# Editing a nanobody against a Pseudomonas HEAT repeat protein

Target, from a HEAT repeat domain-containing protein of the Pseudomonas aeruginosa group: MRSVEKLTQYEPTPDVLSSVRSALSDTDELVRLVSAEALGDWKDLSSESLLDNLLKDPDWLVRGEAAISLEKIGSQKNNRNY

Starting binder, a 120-residue nanobody (VHH): QVQLQESGGGLVQPGGSLRLSCAASGLTDGRQYMSWYRQAPGKERELVATTVPGTSVTQYADSVKGRFTISRDNAKNTVSLQMNSLKPEDTAVYYCNLINFRGFNLNYYWGQGTQVTVSS

Computed backbone of the complex, before any changes:
């Protein structure tokens, strides 16, 4: 699903976030991989449980990217004290 | 241009240990997964162990968990594989692998491989 590639180029509106979160369960491992990267880069706290499920993904790159994105989301929590 | 230089293979007896090393040069920007794969005669190449860039997370094939340890030195762009309690089933050519990931743009790089033989 290459449409995820275009969505990840923009600021994450609620609709973009919803679409990219849904892409975490795509049958194509490259789509899951790129979606996990985007949600981590955006520090989307709402996707934490979805990314956690990806730690058991059959594709090892998807598992690796999920771990990276979960670390980035943890950094977001630390930055919330403005 | 990315180049990978492996070392450390050889012949050992069952129960023995070896340490493989792989140095990468020519790296560009991007997220770089550095991993070890192996290929036994008549089998497909399989992932053995990998590091996850920017984290302390490592991943292992079930057949090597508890016996093999992967480590990465980011300053030297070197990945090592400590292989303990070696079994005849571990006999294979071991390949260093680097995946450079930038969005949908994945580039795969392979070393020439180093032979590991576990035999009495």
């Amino acid at each position: 699903m290459r449409s995820v590639e275009k969505l990840t180029q923009y600021e994450p509106t609620p609709d973009v976030l919803s679409s990219v979160r849904s892409a975490l369960s795509d049958t194509d491992e490259l789509v899951r991989l790129v979606s996990a990267e985007a949600l981590g880069d955006w520090k989307d706290l709402s996707s934490e449980s979805l990314l956690d499920n990806l730690l058991k993904d059959p594709d090892w790159l998807v598992r690796g990217e999920a771990a990276i994105s979960l670390e980035k989301i943890g950094s977001q929590k630390n930055n919330r004290n403005y | 241009q990315v180049q990978l230089q492996e070392s450390g293979g050889g012949l050992v007896q069952p129960g023995g240990s070896l340490r493989l090393s792989c140095a990468a040069s020519g790296l560009t920007d991007g997220r770089q997964y550095m991993s070890w794969y192996r290929q036994a005669p008549g089998k497909e190449r399989e992932l053995v162990a990998t590091t996850v860039p920017g984290t302390s997370v490592t991943q292992y094939a079930d057949s090597v968990k508890g016996r093999f340890t992967i480590s990465r030195d980011n300053a030297k762009n070197t990945v090592s594989l400590q292989m303990n309690s070696l079994k005849p089933e571990d006999t294979a050519v071991y390949y260093c692998n680097l995946i450079n990931f930038r969005g949908f743009n994945l580039n795969y790089y392979w070393g020439q491989g180093t032979q590991v033989t576990v035999s009495s």

The site lay almost entirely on helices. The target offered nonpolar surface at L30, L33 and V34 and at W60, L61, G64, A67 and I68, interspersed with the charged E37, R63, E65, E71 and K72. The starting binder approached the first group with CDR3 and the second with all three CDR loops, while its framework residues Y37 and L47 met target W60.

All structures and binding effects here are computed estimates that have not been tested by experiment. Numbering runs sequentially along each chain and follows no antibody scheme. Each design was made from, and compared with, the best design so far, called the parent. All edits were to the binder.

## D29F

All told, the D29F design was predicted to bind about as well as the parent. This CDR1 position made no lasting contact as either aspartate or phenylalanine, which probably explains why so large a chemical change mattered so little. The edit was not kept.

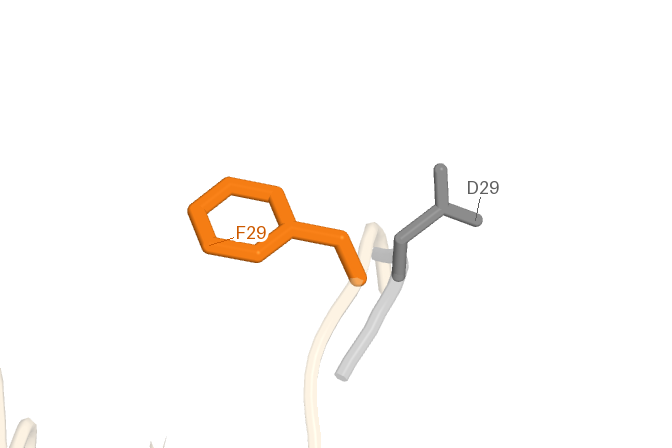
D29F, with the old side chain gray and the new one orange; target residues, blue in close-ups, are too distant to appear here. Throughout, dashed lines are the polar contacts of just the one model drawn; the text counts only contacts that most of the models share.

## F101T

Following F101T, predicted binding was reduced. In CDR3, F101 had rested against target L33, E37 and E65. The variant could not be placed reliably, but the small threonine presumably covered less of that surface than the ring had. The parent stayed.

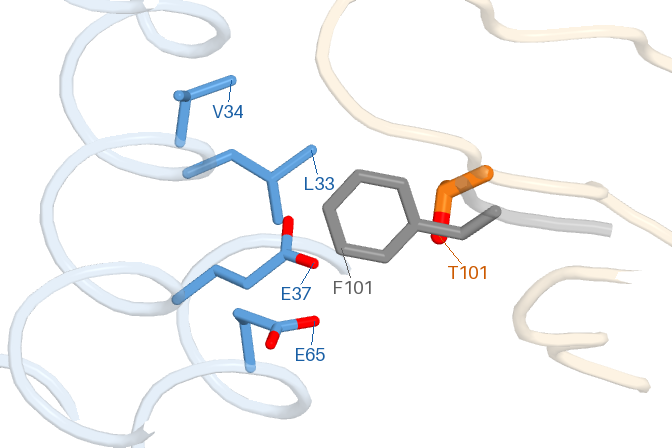
F101T beside target L33, V34, E37 and E65.

## F101W/L106D

F101W/L106D was a large predicted regression from the parent and was dropped. It enlarged the ring facing target L33, E37 and E65, and put a carboxylate where CDR3 L106 had touched target L30 and L33. No dependable complex emerged. Crowding, the cost of burying a charge, or both could have been responsible.

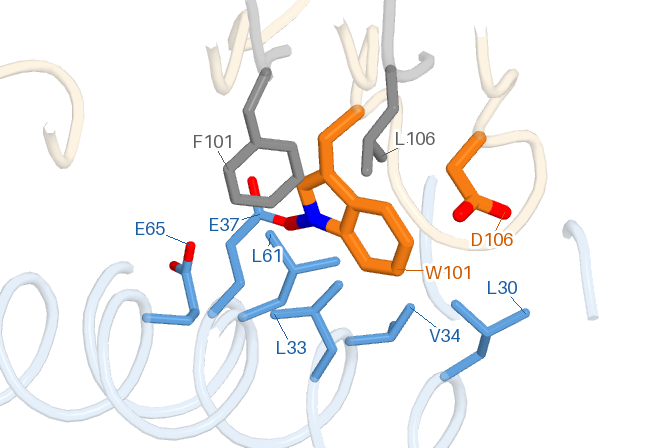
F101W/L106D with target L30, L33, V34, E37, L61 and E65.

## V52T/G103A

In a word, the prediction for V52T/G103A was worse. V52 in CDR2 had lain against target G64 and I68, while G103 in CDR3 had grazed target V34 and E37. Threonine adds polarity to valine's shape, and alanine restricts a backbone that glycine leaves flexible. With the binding geometry uncertain, neither edit could be singled out, and neither was kept.

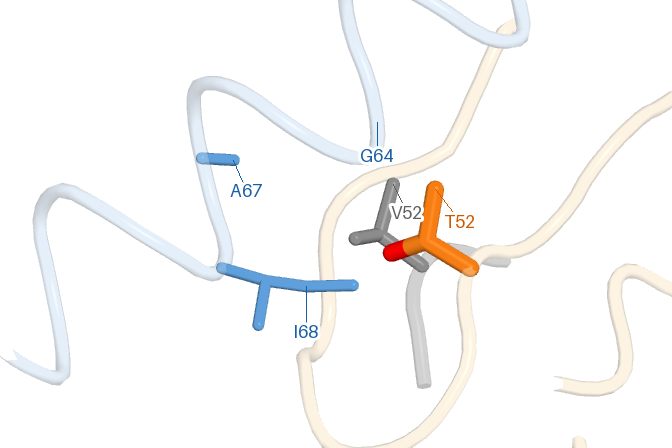
V52T near target G64, A67 and I68.

## Y33V/V57H

As for Y33V/V57H, the design was expected to bind far more loosely. Y33 in CDR1 had covered target W60, L61 and G64 and hydrogen-bonded to both the backbone and side chain of target E65. Valine has neither that reach nor a hydroxyl. However, the variant's placement was unresolved, and histidine at CDR2 position 57, previously just brushing target A67, may also have hurt. Both edits were discarded.

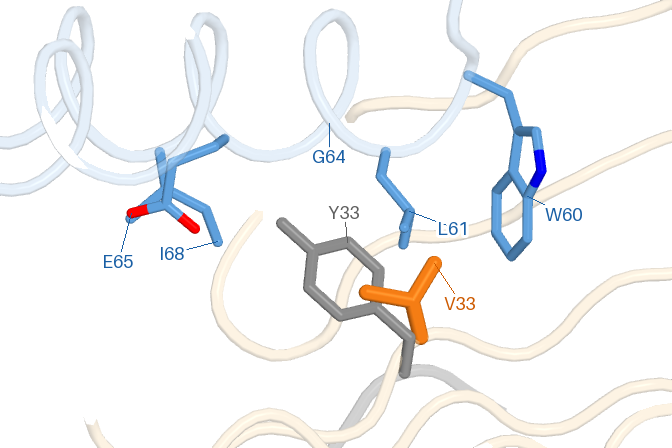
Y33V among target W60, L61, G64, E65 and I68.

## T58V

Overall, the T58V design was modelled to bind much as the parent did. Swapping a hydroxyl for a methyl group preserved the size of this CDR2 residue, and neither version engaged the target consistently. The parent was unchanged.

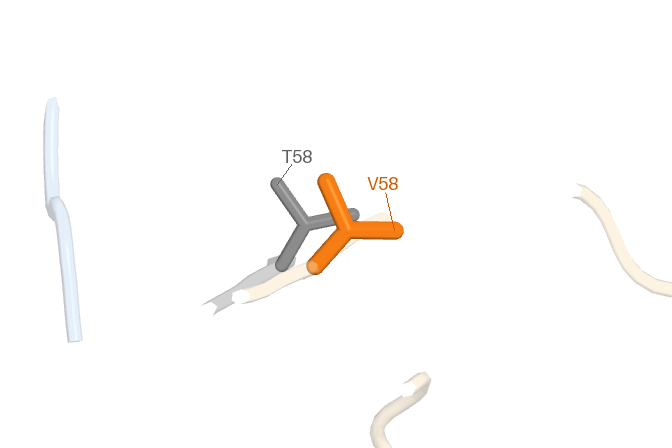
T58V, with no target residue near enough to draw.

## R31K/I99T/F101T

Following R31K/I99T/F101T, predicted binding was enhanced, and this design became the parent. In CDR1, K31 kept arginine's packing against target E65 and I68 and its salt bridge to E65, and added a bridge to target E37. It remained near the like charge of target K72. In CDR3, T99 still met target W60 and L61, T101 gave up the ring's contacts and merely skimmed target L61, and F104 lost touch with target R2.

Since F101T alone had been unfavorable, its companions apparently offset or altered its effect. A lysine pairing with both glutamates was a plausible source of the gain, although no design isolated it.

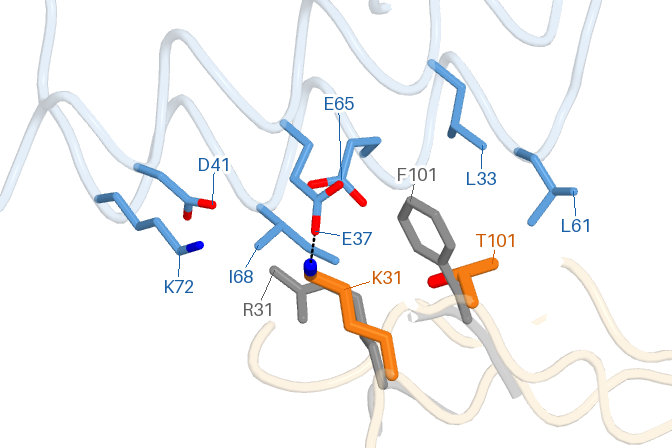
R31K and F101T with target residues including E37, L61, E65, I68 and K72.

## Q59A

Q59A marked a steep regression in predicted binding and was rejected. Q59 in CDR2 had hydrogen-bonded to the backbone of target W60 and to target R63, against which it also lay. The variant had no trustworthy bound model, but alanine's methyl group can form neither bond, suggesting that the glutamine was a polar anchor.

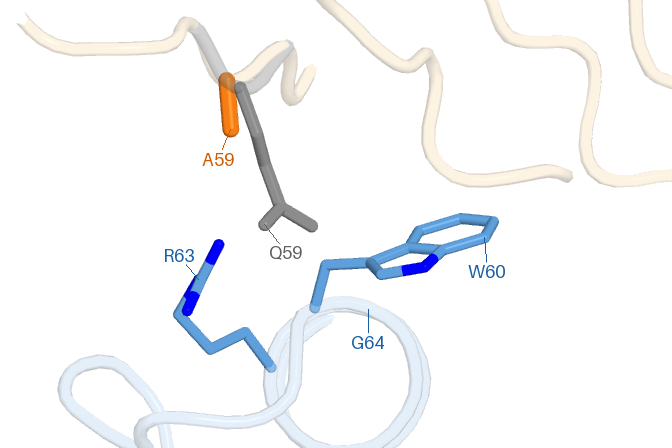
Q59A, laid onto the earlier design's pose, with target W60, R63 and G64.

## Y33R/V57L/G103K

Put briefly, Y33R/V57L/G103K was predicted to be far worse. It replaced the ring lying on target W60, L61 and G64 with a charged chain, enlarged the valine now resting on target A67, and put lysine in place of the glycine near target V34 and E37. No clear binding mode was found. Nearby target glutamates were apparently not enough to make this more positive combination fit, and the parent stood.

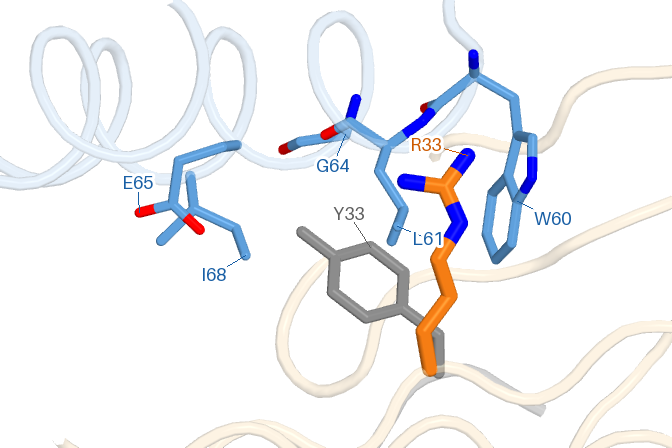
Y33R, superimposed on the earlier design's pose, with target W60, L61, G64, E65 and I68.

## T55V/T58V

With T55V/T58V, the binder was expected to hold the target more tightly, and both CDR2 edits were carried forward. T55 had contacted only target I68 in the parent, whereas V55 also reached target E71. Valine may better suit isoleucine and the aliphatic stem of glutamate. Position 58 still had no stable contact, and T58V had been neutral in an earlier parent, so T55V was the likelier contributor, though it was not tried alone.

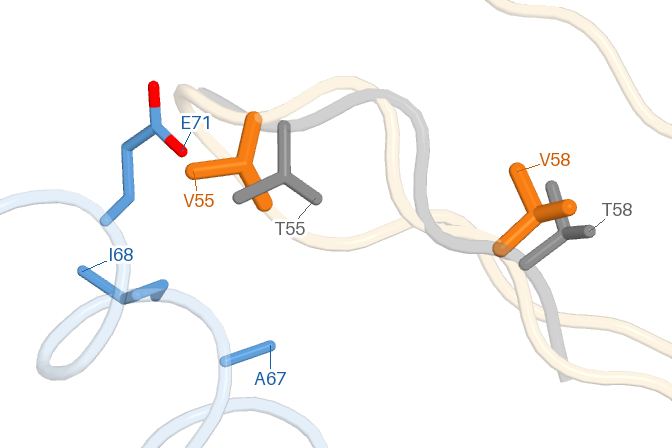
T55V/T58V with target A67, I68 and E71.

## Y33S/V52I/F104Y

All told, the Y33S/V52I/F104Y design was predicted to bind far more weakly. Serine removed the ring over target W60, L61 and G64, isoleucine added bulk beside target G64 and I68, and tyrosine added a hydroxyl to the CDR3 ring on target L30 and V34. The new contacts could not be established, and any of these changes might have contributed. None was retained.

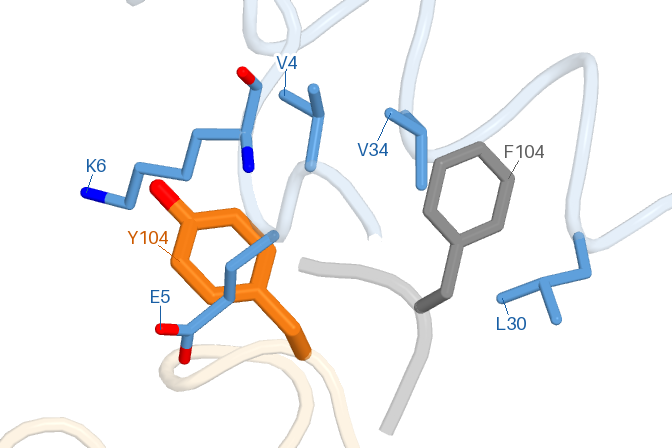
F104Y, laid onto the earlier design's pose, with target V4, E5, K6, L30 and V34.

## T101A/R102K

After T101A/R102K, computed binding was sharply reduced, so the parent remained. In CDR3, T101 had made only glancing contact with target L33 and L61, and R102 had had no regular partner. The variant's position was uncertain, and these sparse contacts did not explain the loss.

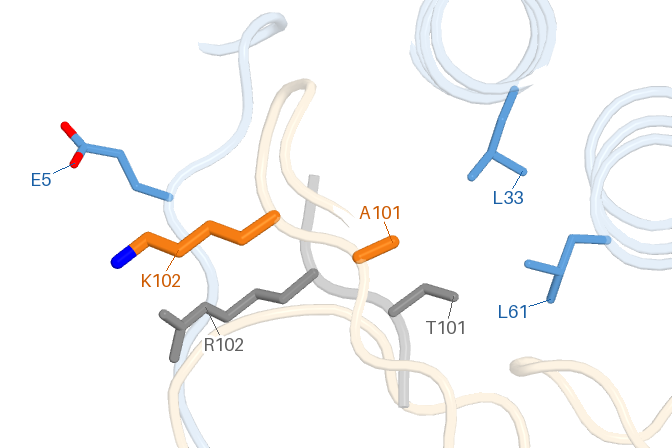
T101A/R102K near target E5, L33 and L61.

## V52W

Against the parent, V52W was a large predicted step backward and was not adopted. Valine had fitted against target G64 and I68. Tryptophan instead met target R63 and G64 and hydrogen-bonded to the backbone of target W60, while binder Y33 lost its bond to the backbone of target E65. The bulky indole seemed to gain its contacts at the expense of the surrounding fit.

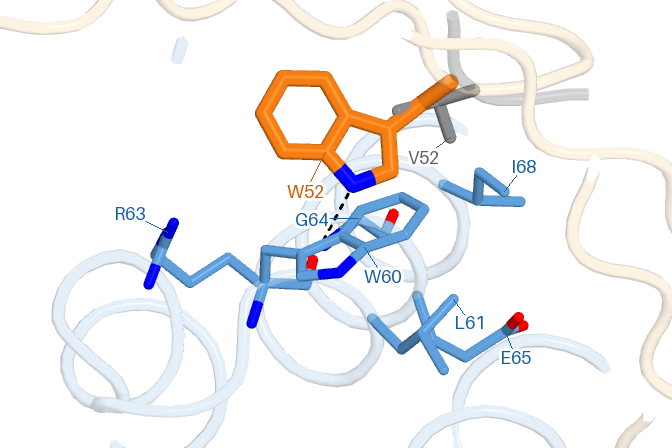
V52W among target W60, L61, R63, G64, E65 and I68.

## G103D/L106E

In short, the prediction for G103D/L106E was far worse. G103 had lightly touched target L30, V34 and E37, and L106 had nestled against target L30 and L61. No convincing complex was obtained, but carboxylates probably suited this nonpolar patch with its acidic neighbor poorly, consistent with the earlier design containing L106D. The pair was dropped.

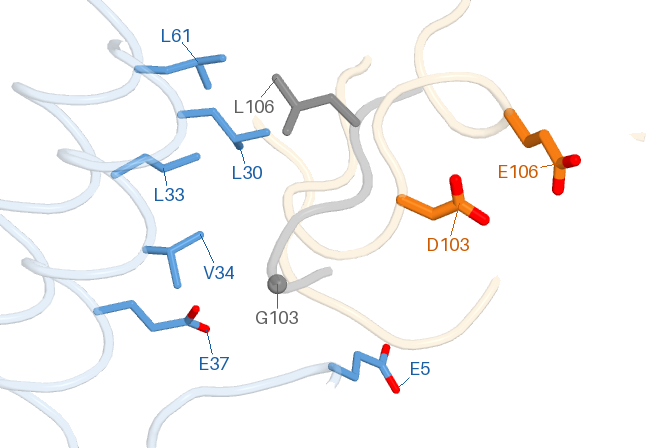
G103D/L106E, overlaid on the earlier design's pose, with target E5, L30, L33, V34, E37 and L61.

## P53S

As for P53S, the modelled binding was much looser. P53 in CDR2 had leaned on target I68, but serine made no persistent contact. Binder S56 gained a hydrogen bond to target E71, while binder V52 lost contact with target G64. Proline probably supplied both nonpolar surface and a useful loop shape, and it stayed in the parent.

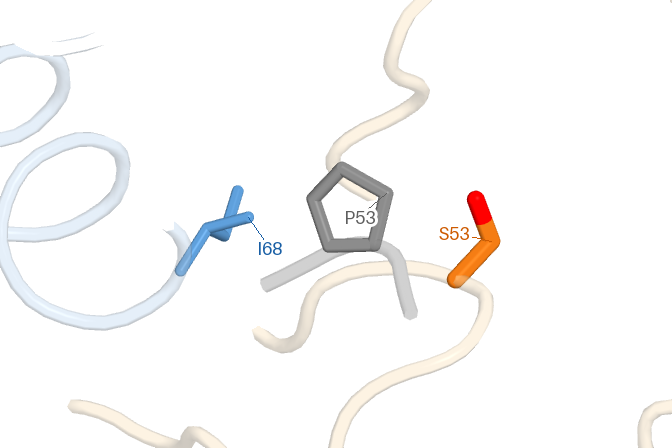
P53S beside target I68.

## S35V

Overall, the S35V design was expected to bind much more weakly and was set aside. S35 in CDR1 had only just reached target W60, and the variant could not be positioned with confidence. So slight a contact did not account for the result, though a branched side chain might have crowded the space around the tryptophan.

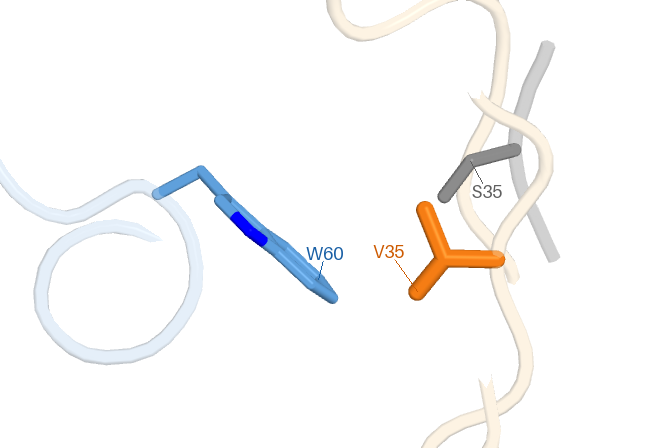
S35V beside target W60.

## L106I

Following L106I, predicted binding was enhanced, making this design the parent. Isoleucine met the same target residues as leucine, L30 and L61, and binder T101 now settled against target L61. Moving the side chain's branch point may have refined the CDR3 fit while preserving the hydrophobic character that aspartate and glutamate had removed.

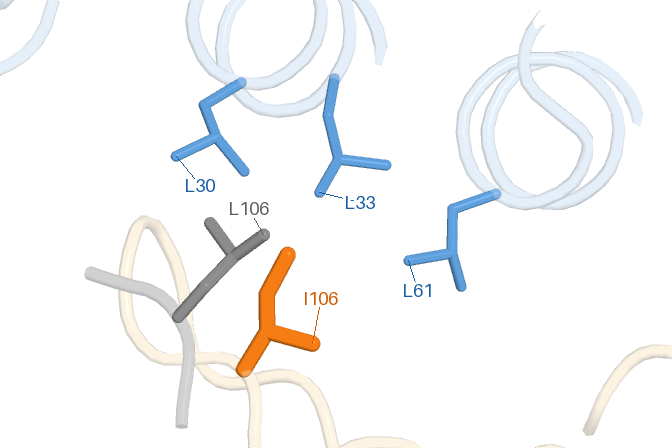
L106I with target L30, L33 and L61.

## V52L/V57I

V52L/V57I was a large predicted regression from the parent and was not kept. L52 retained contact with target G64 but lost I68, and I57 only grazed target A67, where valine had sat closely. Binder Y33 gained a hydrogen bond to target E65, but binder Q59 lost its bond to the target W60 backbone and its packing against target R63. Together, the larger side chains appeared to unseat CDR2.

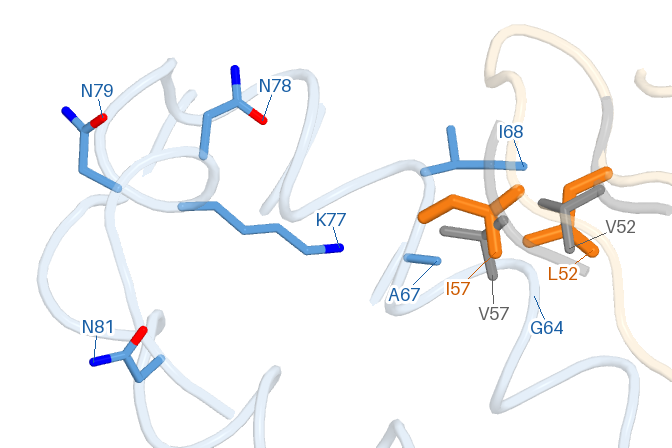
V52L/V57I with target residues including G64, A67 and I68.

## Y33M

Summed up, Y33M was predicted to be far worse, and tyrosine stayed. Y33 had spanned target W60, L61 and G64 while bonding to the backbone of target E65. The variant's contacts were indeterminate, but methionine lacks both the flat ring and the hydroxyl. This single edit suggested that hydrophobicity was insufficient here, in keeping with the combinations containing valine, arginine or serine.

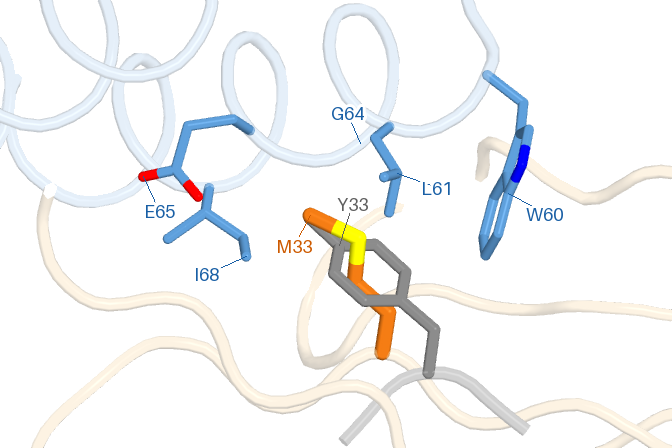
Y33M among target W60, L61, G64, E65 and I68.

## R31K/T55V/T58V/I99T/F101T/L106I

The best design overall carried these six edits. It was predicted to bind far better than the starting nanobody, with moderate confidence in the modelled interface.

Final sequence: QVQLQESGGGLVQPGGSLRLSCAASGLTDGKQYMSWYRQAPGKERELVATTVPGVSVVQYADSVKGRFTISRDNAKNTVSLQMNSLKPEDTAVYYCNLTNTRGFNINYYWGQGTQVTVSS

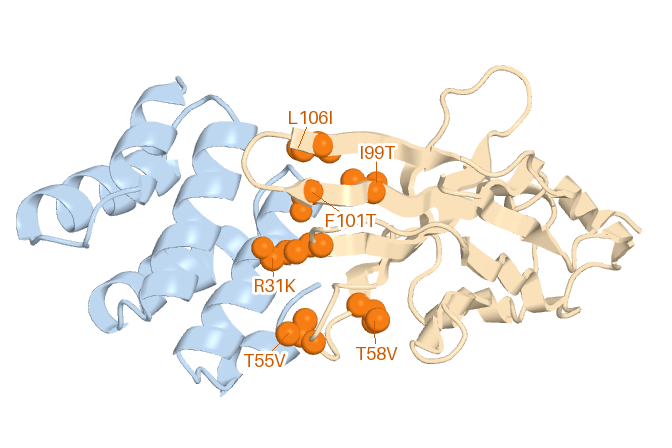
The whole final complex, with the target pale blue, the binder pale orange and the side chains that differ from the start as orange spheres.

## What this target wants from a binder

The predictions favored a close fit around target W60, L61 and G64. Binder Y33 supplied an aromatic ring and a hydrogen bond to the target backbone, supported by binder L47, T50 and T99, while binder Q59 provided an amide for target R63 and the W60 backbone. Along target G64, A67, I68 and E71, the favored binder residues were compact and nonpolar: V52, P53, V55 and V57.

On the patch around target L30, the predictions favored hydrophobic CDR3 residues. Binder F104 finally contacted target R2, V4, E5, L30, V31 and V34, and isoleucine was preferred to leucine at binder position 106. Binder K31 paired with target E37 and E65, though its benefit was seen only together with T99 and T101.

The predictions argued against replacing binder Y33, P53 or Q59, against extra bulk at binder positions 35 and 52, and against shrinking F101 by itself. Combinations that replaced binder G103 or made position 106 acidic also fared poorly. A new hydrogen bond did not rescue any design that gave up established packing to form it.